Binder design against the PpiC domain of SurA

The target is the PpiC domain of the chaperone SurA from Cupriavidus metallidurans.

Target sequence: PTEFNVAQILVRVPEDASDAQKAQLKTKAEGLLKQVQGGADFAELAKANSEAPEASQGGSLGFREIGRLPAVFANAVVDLQPGAVVPEVLESANGFHVVKLVS

Starting antibody Fv, with VH and VL each numbered sequentially: VH: EVQLVESGGGLVQPGGSLRLSCAASGFTLSEYYMHWVRQAPGKGLEWVASINAVIDFTSYADSVKGRFTISADTSKNTAYLQMNSLRAEDTAVYYCARERDGVIFSGGSSAGLDYWGQGTLVTVSS VL: DIQMTQSPSSLSASVGDRVTITCRASQSIGNYLAWYQQKPGKAPKLLIYSASSLQSGVPSRFSGSRSGTDFTLTISSLQPEDFATYYCQQSSLPGDGGTFGQGTKVEIK

Predicted structure:
Amino acid sequence: PTEFNVAQILVRVPEDASDAQKAQLKTKAEGLLKQVQGGADFAELAKANSEAPEASQGGSLGFREIGRLPAVFANAVVDLQPGAVVPEVLESANGFHVVKLVS
Amino acid sequence: EVQLVESGGGLVQPGGSLRLSCAASGFTLSEYYMHWVRQAPGKGLEWVASINAVIDFTSYADSVKGRFTISADTSKNTAYLQMNSLRAEDTAVYYCARERDGVIFSGGSSAGLDYWGQGTLVTVSS
Amino acid sequence: DIQMTQSPSSLSASVGDRVTITCRASQSIGNYLAWYQQKPGKAPKLLIYSASSLQSGVPSRFSGSRSGTDFTLTISSLQPEDFATYYCQQSSLPGDGGTFGQGTKVEIK
């Protein structure tokens, strides 16, 4: 079975955030996405900005089969090429994610 | 508002077949892993099957492999459980449940099943 | 095969009591554990995910903790609406169902 190395940058959204707070945090995540699309090093941006625990490891979740990734990540990366960044910010119950298929 | 409504339960003889439906509203079903979980009368909960239609993923408990098929029709926002070769031990209330889409993946984070339908009763009896 | 041993199978308690329920995994499962509450005739309700994270809308008197392969659900001060059956669930990873404990029925003393 094919394994995917997916990395993320999480911008956390509190569960009680207002619509305005959520919009501001989405804009922050979109700014990070634009930096990556412009050539910024994903791993360094993750270390500096990600609120997920894997931030110190450049955001990597390690290698996993597609069915062992969170649905929002699995659905976004299933048709991507290795090295590609998901071209939009993804949303989950925890906040907004900038996501890269490392390999 | 997130809702899940199961239907299709009833009385069926051993060896028979039945198809359960899980109609979802308030969210897009294909964005989540969806699950069937059953509960025999007076007993605990038992996971049965899961699906993510976008990535073509299905998974089954050993007790139902080869007999049950989970599927989804994304245009109807509905999941299904086709149950064939039914046995008395399949008698249970069948719940449809949505896996929480939590993606903070630290220390082996688990999403849990955050929304459940009301259940539909399947009785397998001769 | 991961076994989840839930204890006790039932308990009697009074309003205001501190109640603890334990699940033990037969091998390491990290934080892959959820807790559910179920009232008669109703579907289960998620209380705790990832061993200790409180689901939205769940009262703060509920908490979860982990020590190795031992997981505990605590109700700090039992309320009348908390009389129910509680289940733990080992959910190995997204999209994988895992194993439920056998349940703990919490009854009025």

All structures and binding effects described here come from computational predictions of the complex, and none has been measured.

Round 1. With VH G102R, predicted affinity is much lower. The glycine sits in CDR-H3 and only brushes target N94, while the arginine variant has no reliable predicted pose from which to read new contacts. Glycine takes up little room and allows backbone angles that other residues resist, so a long, charged side chain may crowd the site or distort the loop. The starting design remains the running best.

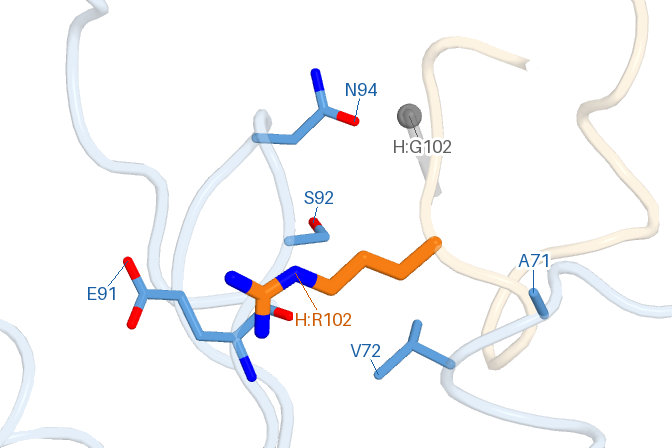
VH G102R laid onto the earlier pose near target A71, V72, E91, S92 and N94, with the old side chain gray, the new one orange and target residues blue. Throughout, dashed lines are the polar contacts of just the one model drawn; the description keeps to bonds found in a majority of the models.

Round 2. The replacement VL L93K, in CDR-L3, has a strongly negative predicted effect. Leucine packs against R68 in a target loop, whereas the lysine variant cannot be placed on the target with confidence. Arginine has a hydrocarbon stem and a flat head, both of which can rest against a nonpolar neighbour. Lysine probably fits that surface less well, and it also brings a positive charge close to another. The leucine stays.

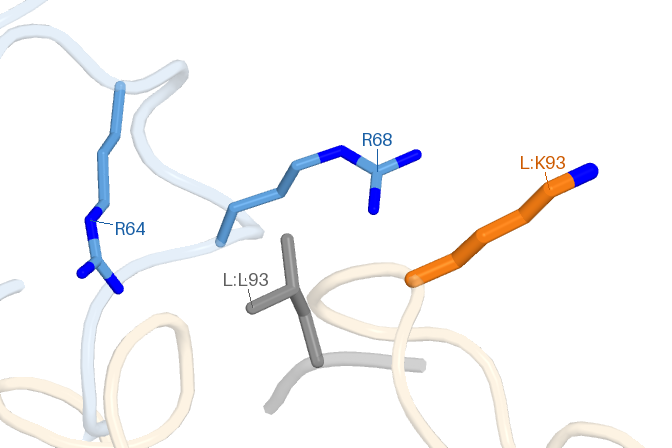
VL L93K laid onto the earlier pose, with target R64 and R68.

Round 3. VH V54F is expected to be a stronger binder. Valine at this CDR-H2 position packs against N75 on a target helix, and phenylalanine keeps that contact while reaching V78, about one turn further along. Elsewhere, VH Y33 gains packing against target G67, and VH I55 loses its contact with target N75. The larger ring plausibly covers more of the helix face, including the nonpolar V78 side chain. This variant becomes the running best.

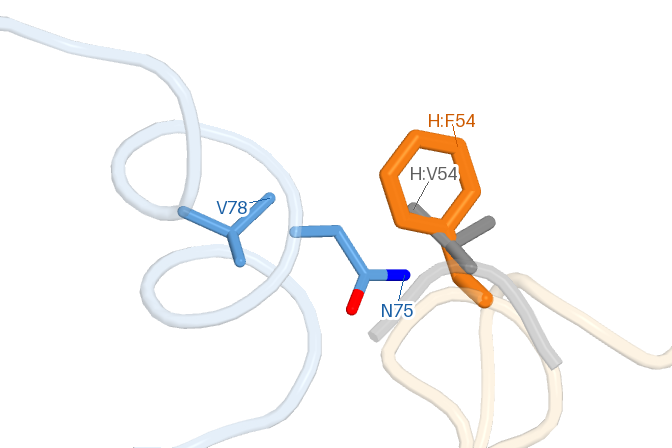
VH V54F with target N75 and V78.

Round 4. VH G102R is tried again, now in the presence of VH F54, and predicted binding is sharply reduced. In the running best the glycine lies at the edge of contact with target A93 and N94, and with arginine there is once more no dependable pose. The same result on both backgrounds suggests a local need for space or flexibility in CDR-H3. A residue that contributes little direct contact can still be hard to replace, and the glycine is kept.

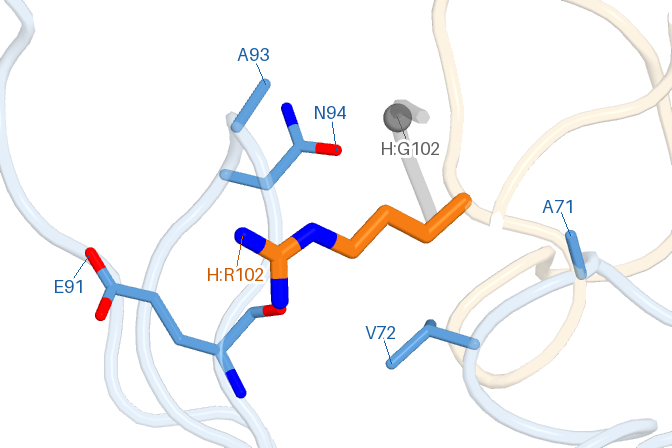
VH G102R laid onto the earlier pose, with target A71, V72, E91, A93 and N94.

Round 5. For VL G95D, the predicted effect is large and negative. This CDR-L3 glycine only grazes target R68, and the aspartate variant yields no trustworthy complex. An acid beside an arginine looks attractive on paper, but a salt bridge needs the right geometry as well as opposite charges. The loop may depend on glycine to make its turn, in which case the replacement is costly whatever its charge. The running best is unchanged.

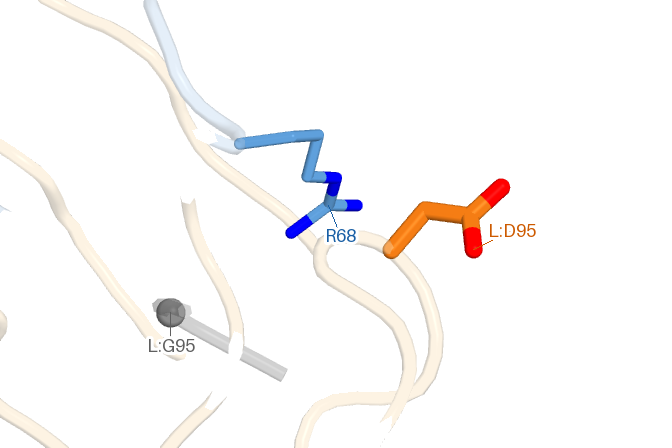
VL G95D laid onto the earlier pose, with target R68.

Round 6. VL P94T is expected to be a far weaker binder. The proline packs against target R68, L69 and P70, and its backbone forms a hydrogen bond with R68. With threonine, the position of the antibody on the target becomes uncertain. Proline offers a compact nonpolar ring and restrains the backbone, so replacing it probably removes a fitted surface and loosens CDR-L3 at the same time. The proline is retained.

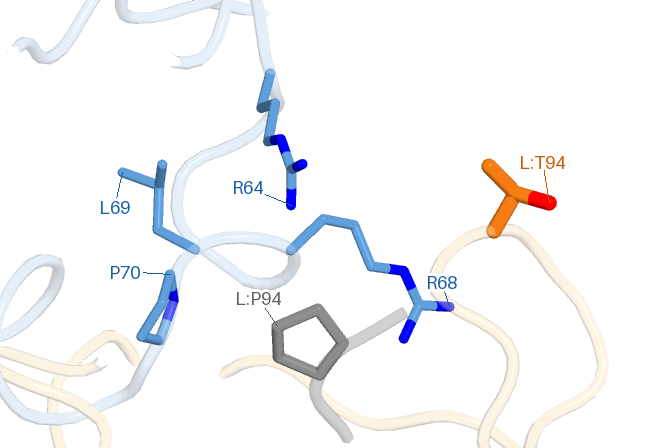
VL P94T laid onto the earlier pose, with target R64, R68, L69 and P70.

Round 7. With VH R100D, predicted binding is improved. This CDR-H3 arginine forms a salt bridge with target E15 in the starting design, but in the running best it only skims target A93 and N94. The aspartate makes no persistent contact with the target at all. Elsewhere, VH F57 gains packing on target I66, VL G95 gains a backbone hydrogen bond to target R68, and VL D96 packs against that same arginine. Meanwhile, VH D101 and VH V103 lose their hydrogen bonds to target A93 and N94, respectively. The benefit therefore seems indirect: the shorter, oppositely charged side chain may let the antibody settle toward the target loop carrying I66 and R68. The variant is carried forward as the running best, now with VH F54 and VH D100.

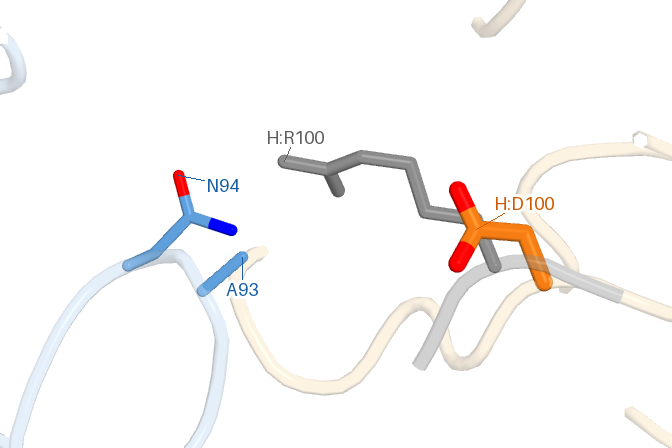
VH R100D with target A93 and N94.

Round 8. VL L93N lowers predicted affinity. Asparagine still packs against target R68, as leucine does, but the surrounding contacts shift. VH S59 and VL G95 lose their hydrogen bonds to R68, and VH F57 leaves target I66. New contacts, including a backbone hydrogen bond from VL P94 to R68, apparently do not compensate. Asparagine is branched like leucine but polar, so the nonpolar surface may help hold the arginine where its other partners can reach it. The running best keeps leucine.

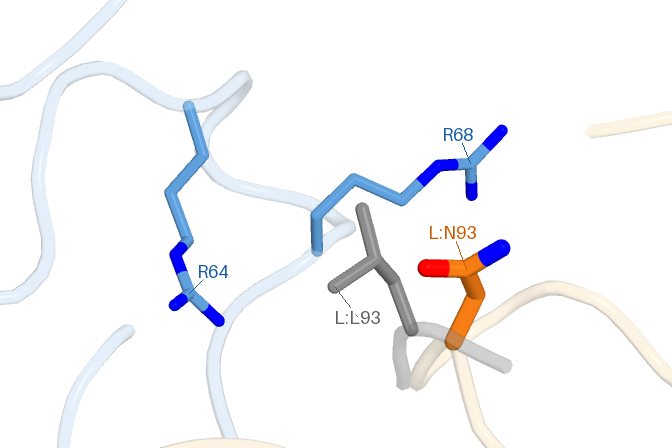
VL L93N with target R64 and R68.

Round 9. The predicted effect of VL G95N is negative. Glycine in the running best makes a backbone hydrogen bond to target R68, while asparagine makes only glancing contact with target G67 and R68. VH S59 also loses its bond to R68, and VH F57 comes away from target E65 and I66, although VH D101 and VH I104 form new hydrogen bonds elsewhere. Since both an acid and a neutral amide are disfavoured at VL position 95, the likelier explanation is the loss of glycine's small size or backbone freedom. The replacement is dropped.

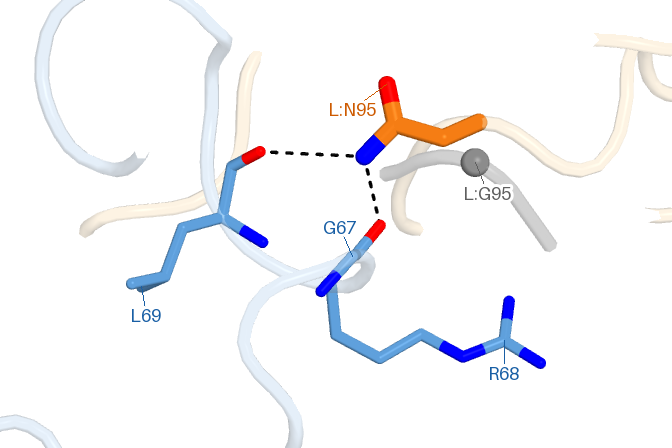
VL G95N with target G67, R68 and L69.

Round 10. VH G107P is expected to be a weaker binder. The backbone of this CDR-H3 glycine forms a hydrogen bond with target R64, whereas proline has no lasting contact with the target. VH D101 and VH I104 pick up contacts, but VL D96 loses its packing on target R68. Proline restricts backbone angles and has no amide hydrogen, so it may prevent the local conformation that the bond to R64 requires. The running best stands.

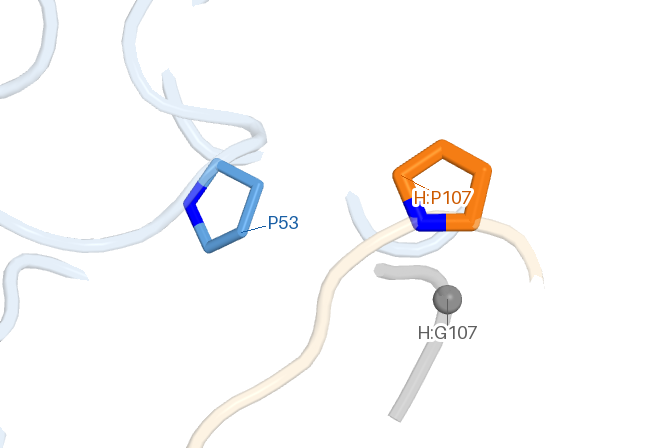
VH G107P with target P53, the old binder being laid onto the new pose.

Round 11. After VH G107R, predicted binding is essentially unchanged. Arginine preserves the backbone hydrogen bond to target R64. VH V103 adds a backbone hydrogen bond to target Q8 and VH I104 packs on target L10, with no clear net benefit. Taken with the proline result, this suggests that the position can accommodate a large side chain provided the backbone still reaches R64. With no predicted gain, the running best keeps its glycine.

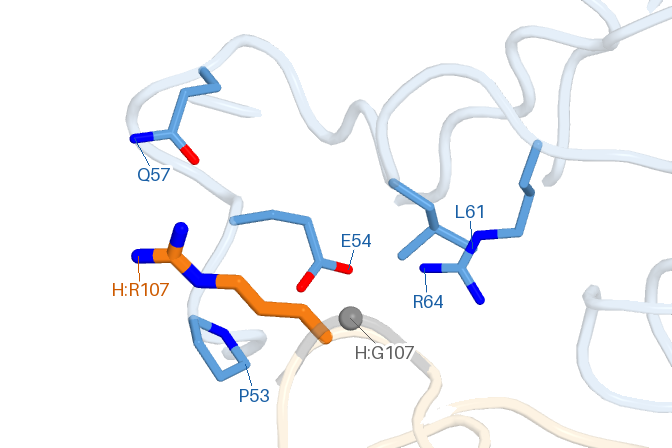
VH G107R with target P53, E54, Q57, L61 and R64.

Round 12. Predicted affinity is lower with VL D96P. The aspartate in CDR-L3 packs against target R68, but proline makes only marginal contact with target G67 and R68. VH S59 loses its hydrogen bond to R68 and VH F57 its packing on target E65 and I66, while VH I104 gains contacts with target S92 and N94. Removing a negative charge near the arginine and stiffening the loop could both contribute, and this single replacement cannot separate them. The aspartate stays.

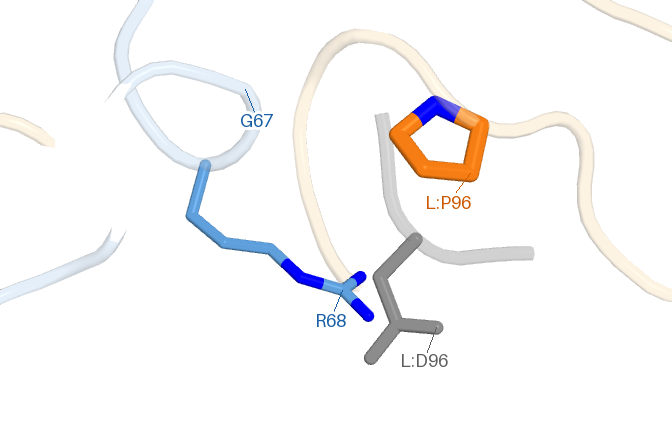
VL D96P with target G67 and R68.

Round 13. With VH F54K, predicted binding is greatly reduced. Phenylalanine in the running best packs against target N75, though no longer against V78, and lysine also packs against N75. The contact partner is thus the same, but a flexible, charged chain is probably a poor substitute for a broad ring on this helix face. VH F57 also loses target E65 and I66, and VH S59 loses target R68. Of valine, phenylalanine and lysine, the predictions prefer the large nonpolar residue, and it is retained.

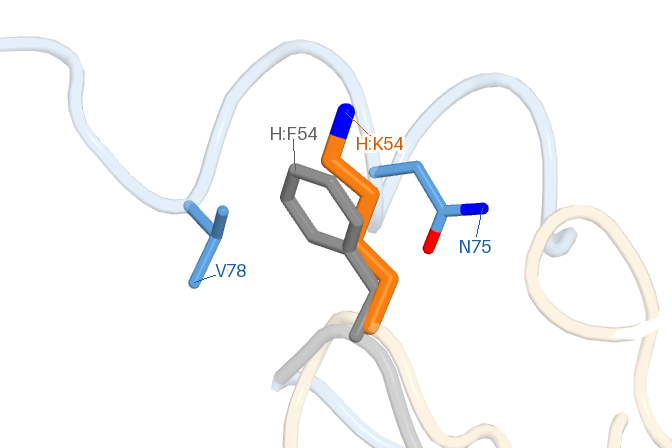
VH F54K with target N75 and V78.

Round 14. VL G95Q has a negative predicted effect. The glycine's backbone hydrogen bond to target R68 disappears, and glutamine only brushes target E65. As with asparagine, VH F57 loses its packing on target E65 and I66 and VH S59 its bond to R68. VH Y33 gains a hydrogen bond to the backbone of target I66, evidently too little to offset these losses. A longer side chain fares no better than glycine's other replacements would suggest, supporting the idea that this turn needs glycine itself. The running best is kept.

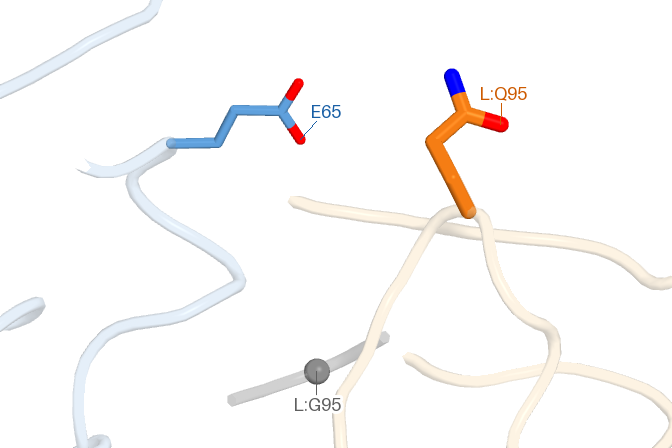
VL G95Q with target E65, the old binder being laid onto the new pose.

Round 15. VL L93I is expected to be a much weaker binder. Isoleucine packs against target R68 just as leucine does, and the only loss noted is the packing of VL D96 on R68. The contacts do not explain so large an effect. Isoleucine branches closer to the backbone, which might strain CDR-L3 or alter the fit. Together with the lysine and asparagine results, this suggests that leucine's particular shape matters and that being nonpolar is not enough. Leucine remains.

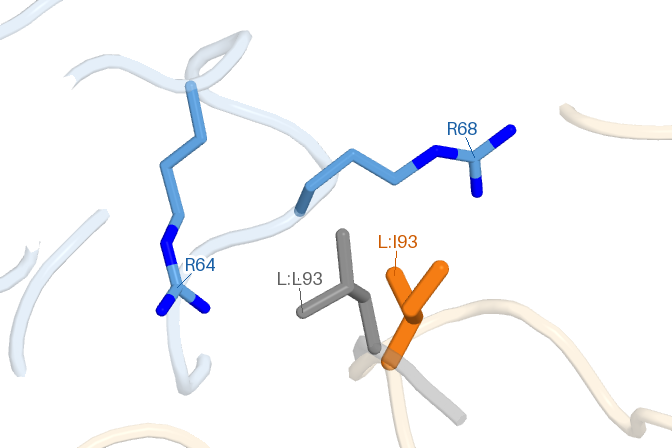
VL L93I with target R64 and R68.

Round 16. For VH D101W, predicted affinity is far lower. The CDR-H3 aspartate has no stable target contact in the running best, whereas tryptophan packs against target V72 and S92, and VL P94 gains a backbone hydrogen bond to target R68. These gains cannot account for the outcome. The aspartate may support the conformation of its own loop, or the bulky ring may fit only with strain. More contact does not guarantee stronger predicted binding, and the replacement is set aside.

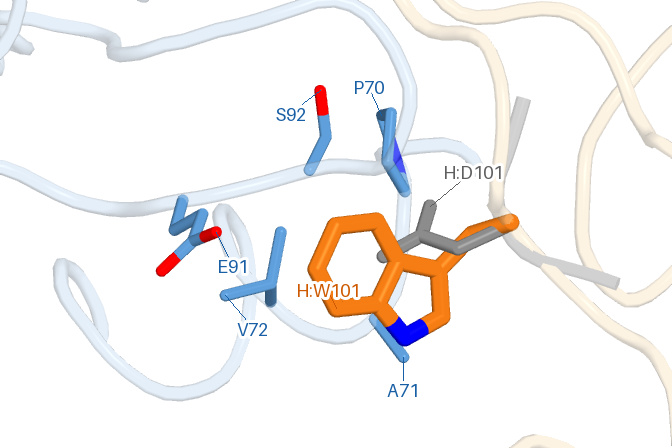
VH D101W with target P70, A71, V72, E91 and S92.

Round 17. VH Y33R reduces predicted binding. This CDR-H1 tyrosine forms hydrogen bonds to the backbone of target G67 and L69 and packs on target G67 and A71. Arginine keeps the hydrogen bonds but loses the packing. Nearby, VH I55 loses target A74, VH F57 trades target I66 for R68, and VH S59 loses its bond to R68. A new hydrogen bond from VL S56 to target E15 is among the gains that seem insufficient. Tyrosine probably suits the site because it combines a polar tip with a ring that lies against small residues, and it stays.

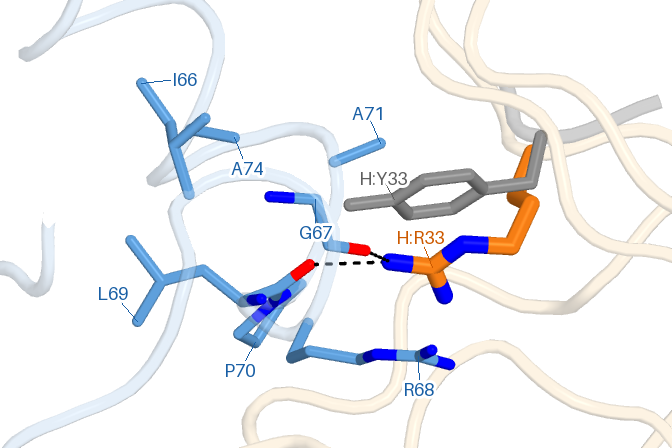
VH Y33R with target I66, G67, R68, L69, P70, A71 and A74.

Round 18. The predicted effect of VH S59R is strongly negative. The CDR-H2 serine forms a hydrogen bond with target R68. Arginine instead makes a salt bridge with target E65, but it also places its positive charge close to R68. VH F57 loses its packing on E65, and VL G95 loses its backbone bond to R68. Repulsion and disruption around the target arginine probably outweigh the new salt bridge, so the serine is kept.

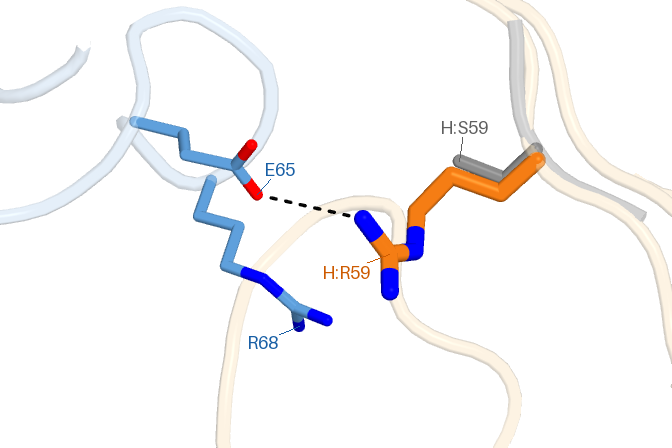
VH S59R with target E65 and R68.

The best design overall is the one from round 7, which carries VH V54F and VH R100D. Its interface is modelled with confidence, and its predicted affinity is much higher than that of the starting design.

Final design: VH: EVQLVESGGGLVQPGGSLRLSCAASGFTLSEYYMHWVRQAPGKGLEWVASINAFIDFTSYADSVKGRFTISADTSKNTAYLQMNSLRAEDTAVYYCAREDDGVIFSGGSSAGLDYWGQGTLVTVSS VL: DIQMTQSPSSLSASVGDRVTITCRASQSIGNYLAWYQQKPGKAPKLLIYSASSLQSGVPSRFSGSRSGTDFTLTISSLQPEDFATYYCQQSSLPGDGGTFGQGTKVEIK

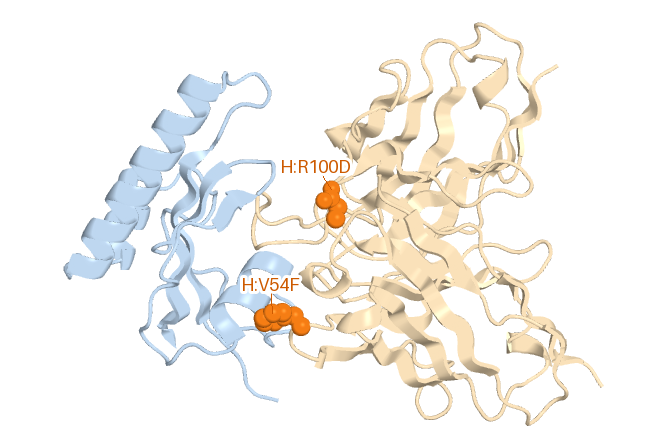
The whole final complex, with the target pale blue, the binder pale orange and the side chains that differ from the start as orange spheres.

The predictions favor a binder that grips the target loop from R64 to P70 and the helix that follows it. On the helix, they favor an aromatic residue at VH 54 against target N75, beside the nonpolar VH I55 on target I66, A74 and V78. VH S30 and VH N52 supply hydrogen bonds to N75, and VH F57 and VH V103 pack on the target loop, although these positions and VH I55 are not varied here. At VH 33, tyrosine is preferred, providing both ring packing and hydrogen bonds to the target backbone.

Target R68 is the centre of the modelled interface. It is best served by the small hydroxyl side chain of VH S59 and an intact CDR-L3, with leucine at VL 93, proline at VL 94, glycine at VL 95 and aspartate at VL 96. In CDR-H3, the predictions favor aspartate over arginine at VH 100, aspartate over tryptophan at VH 101, and glycine at VH 102, while VH 107 accepts glycine or arginine, both of which keep the backbone bond to target R64. They argue against positive charge beside target R68 or at VH 54, bulk at VH 101 or 102, proline at VH 107 or VL 96, and even conservative replacement of VL L93.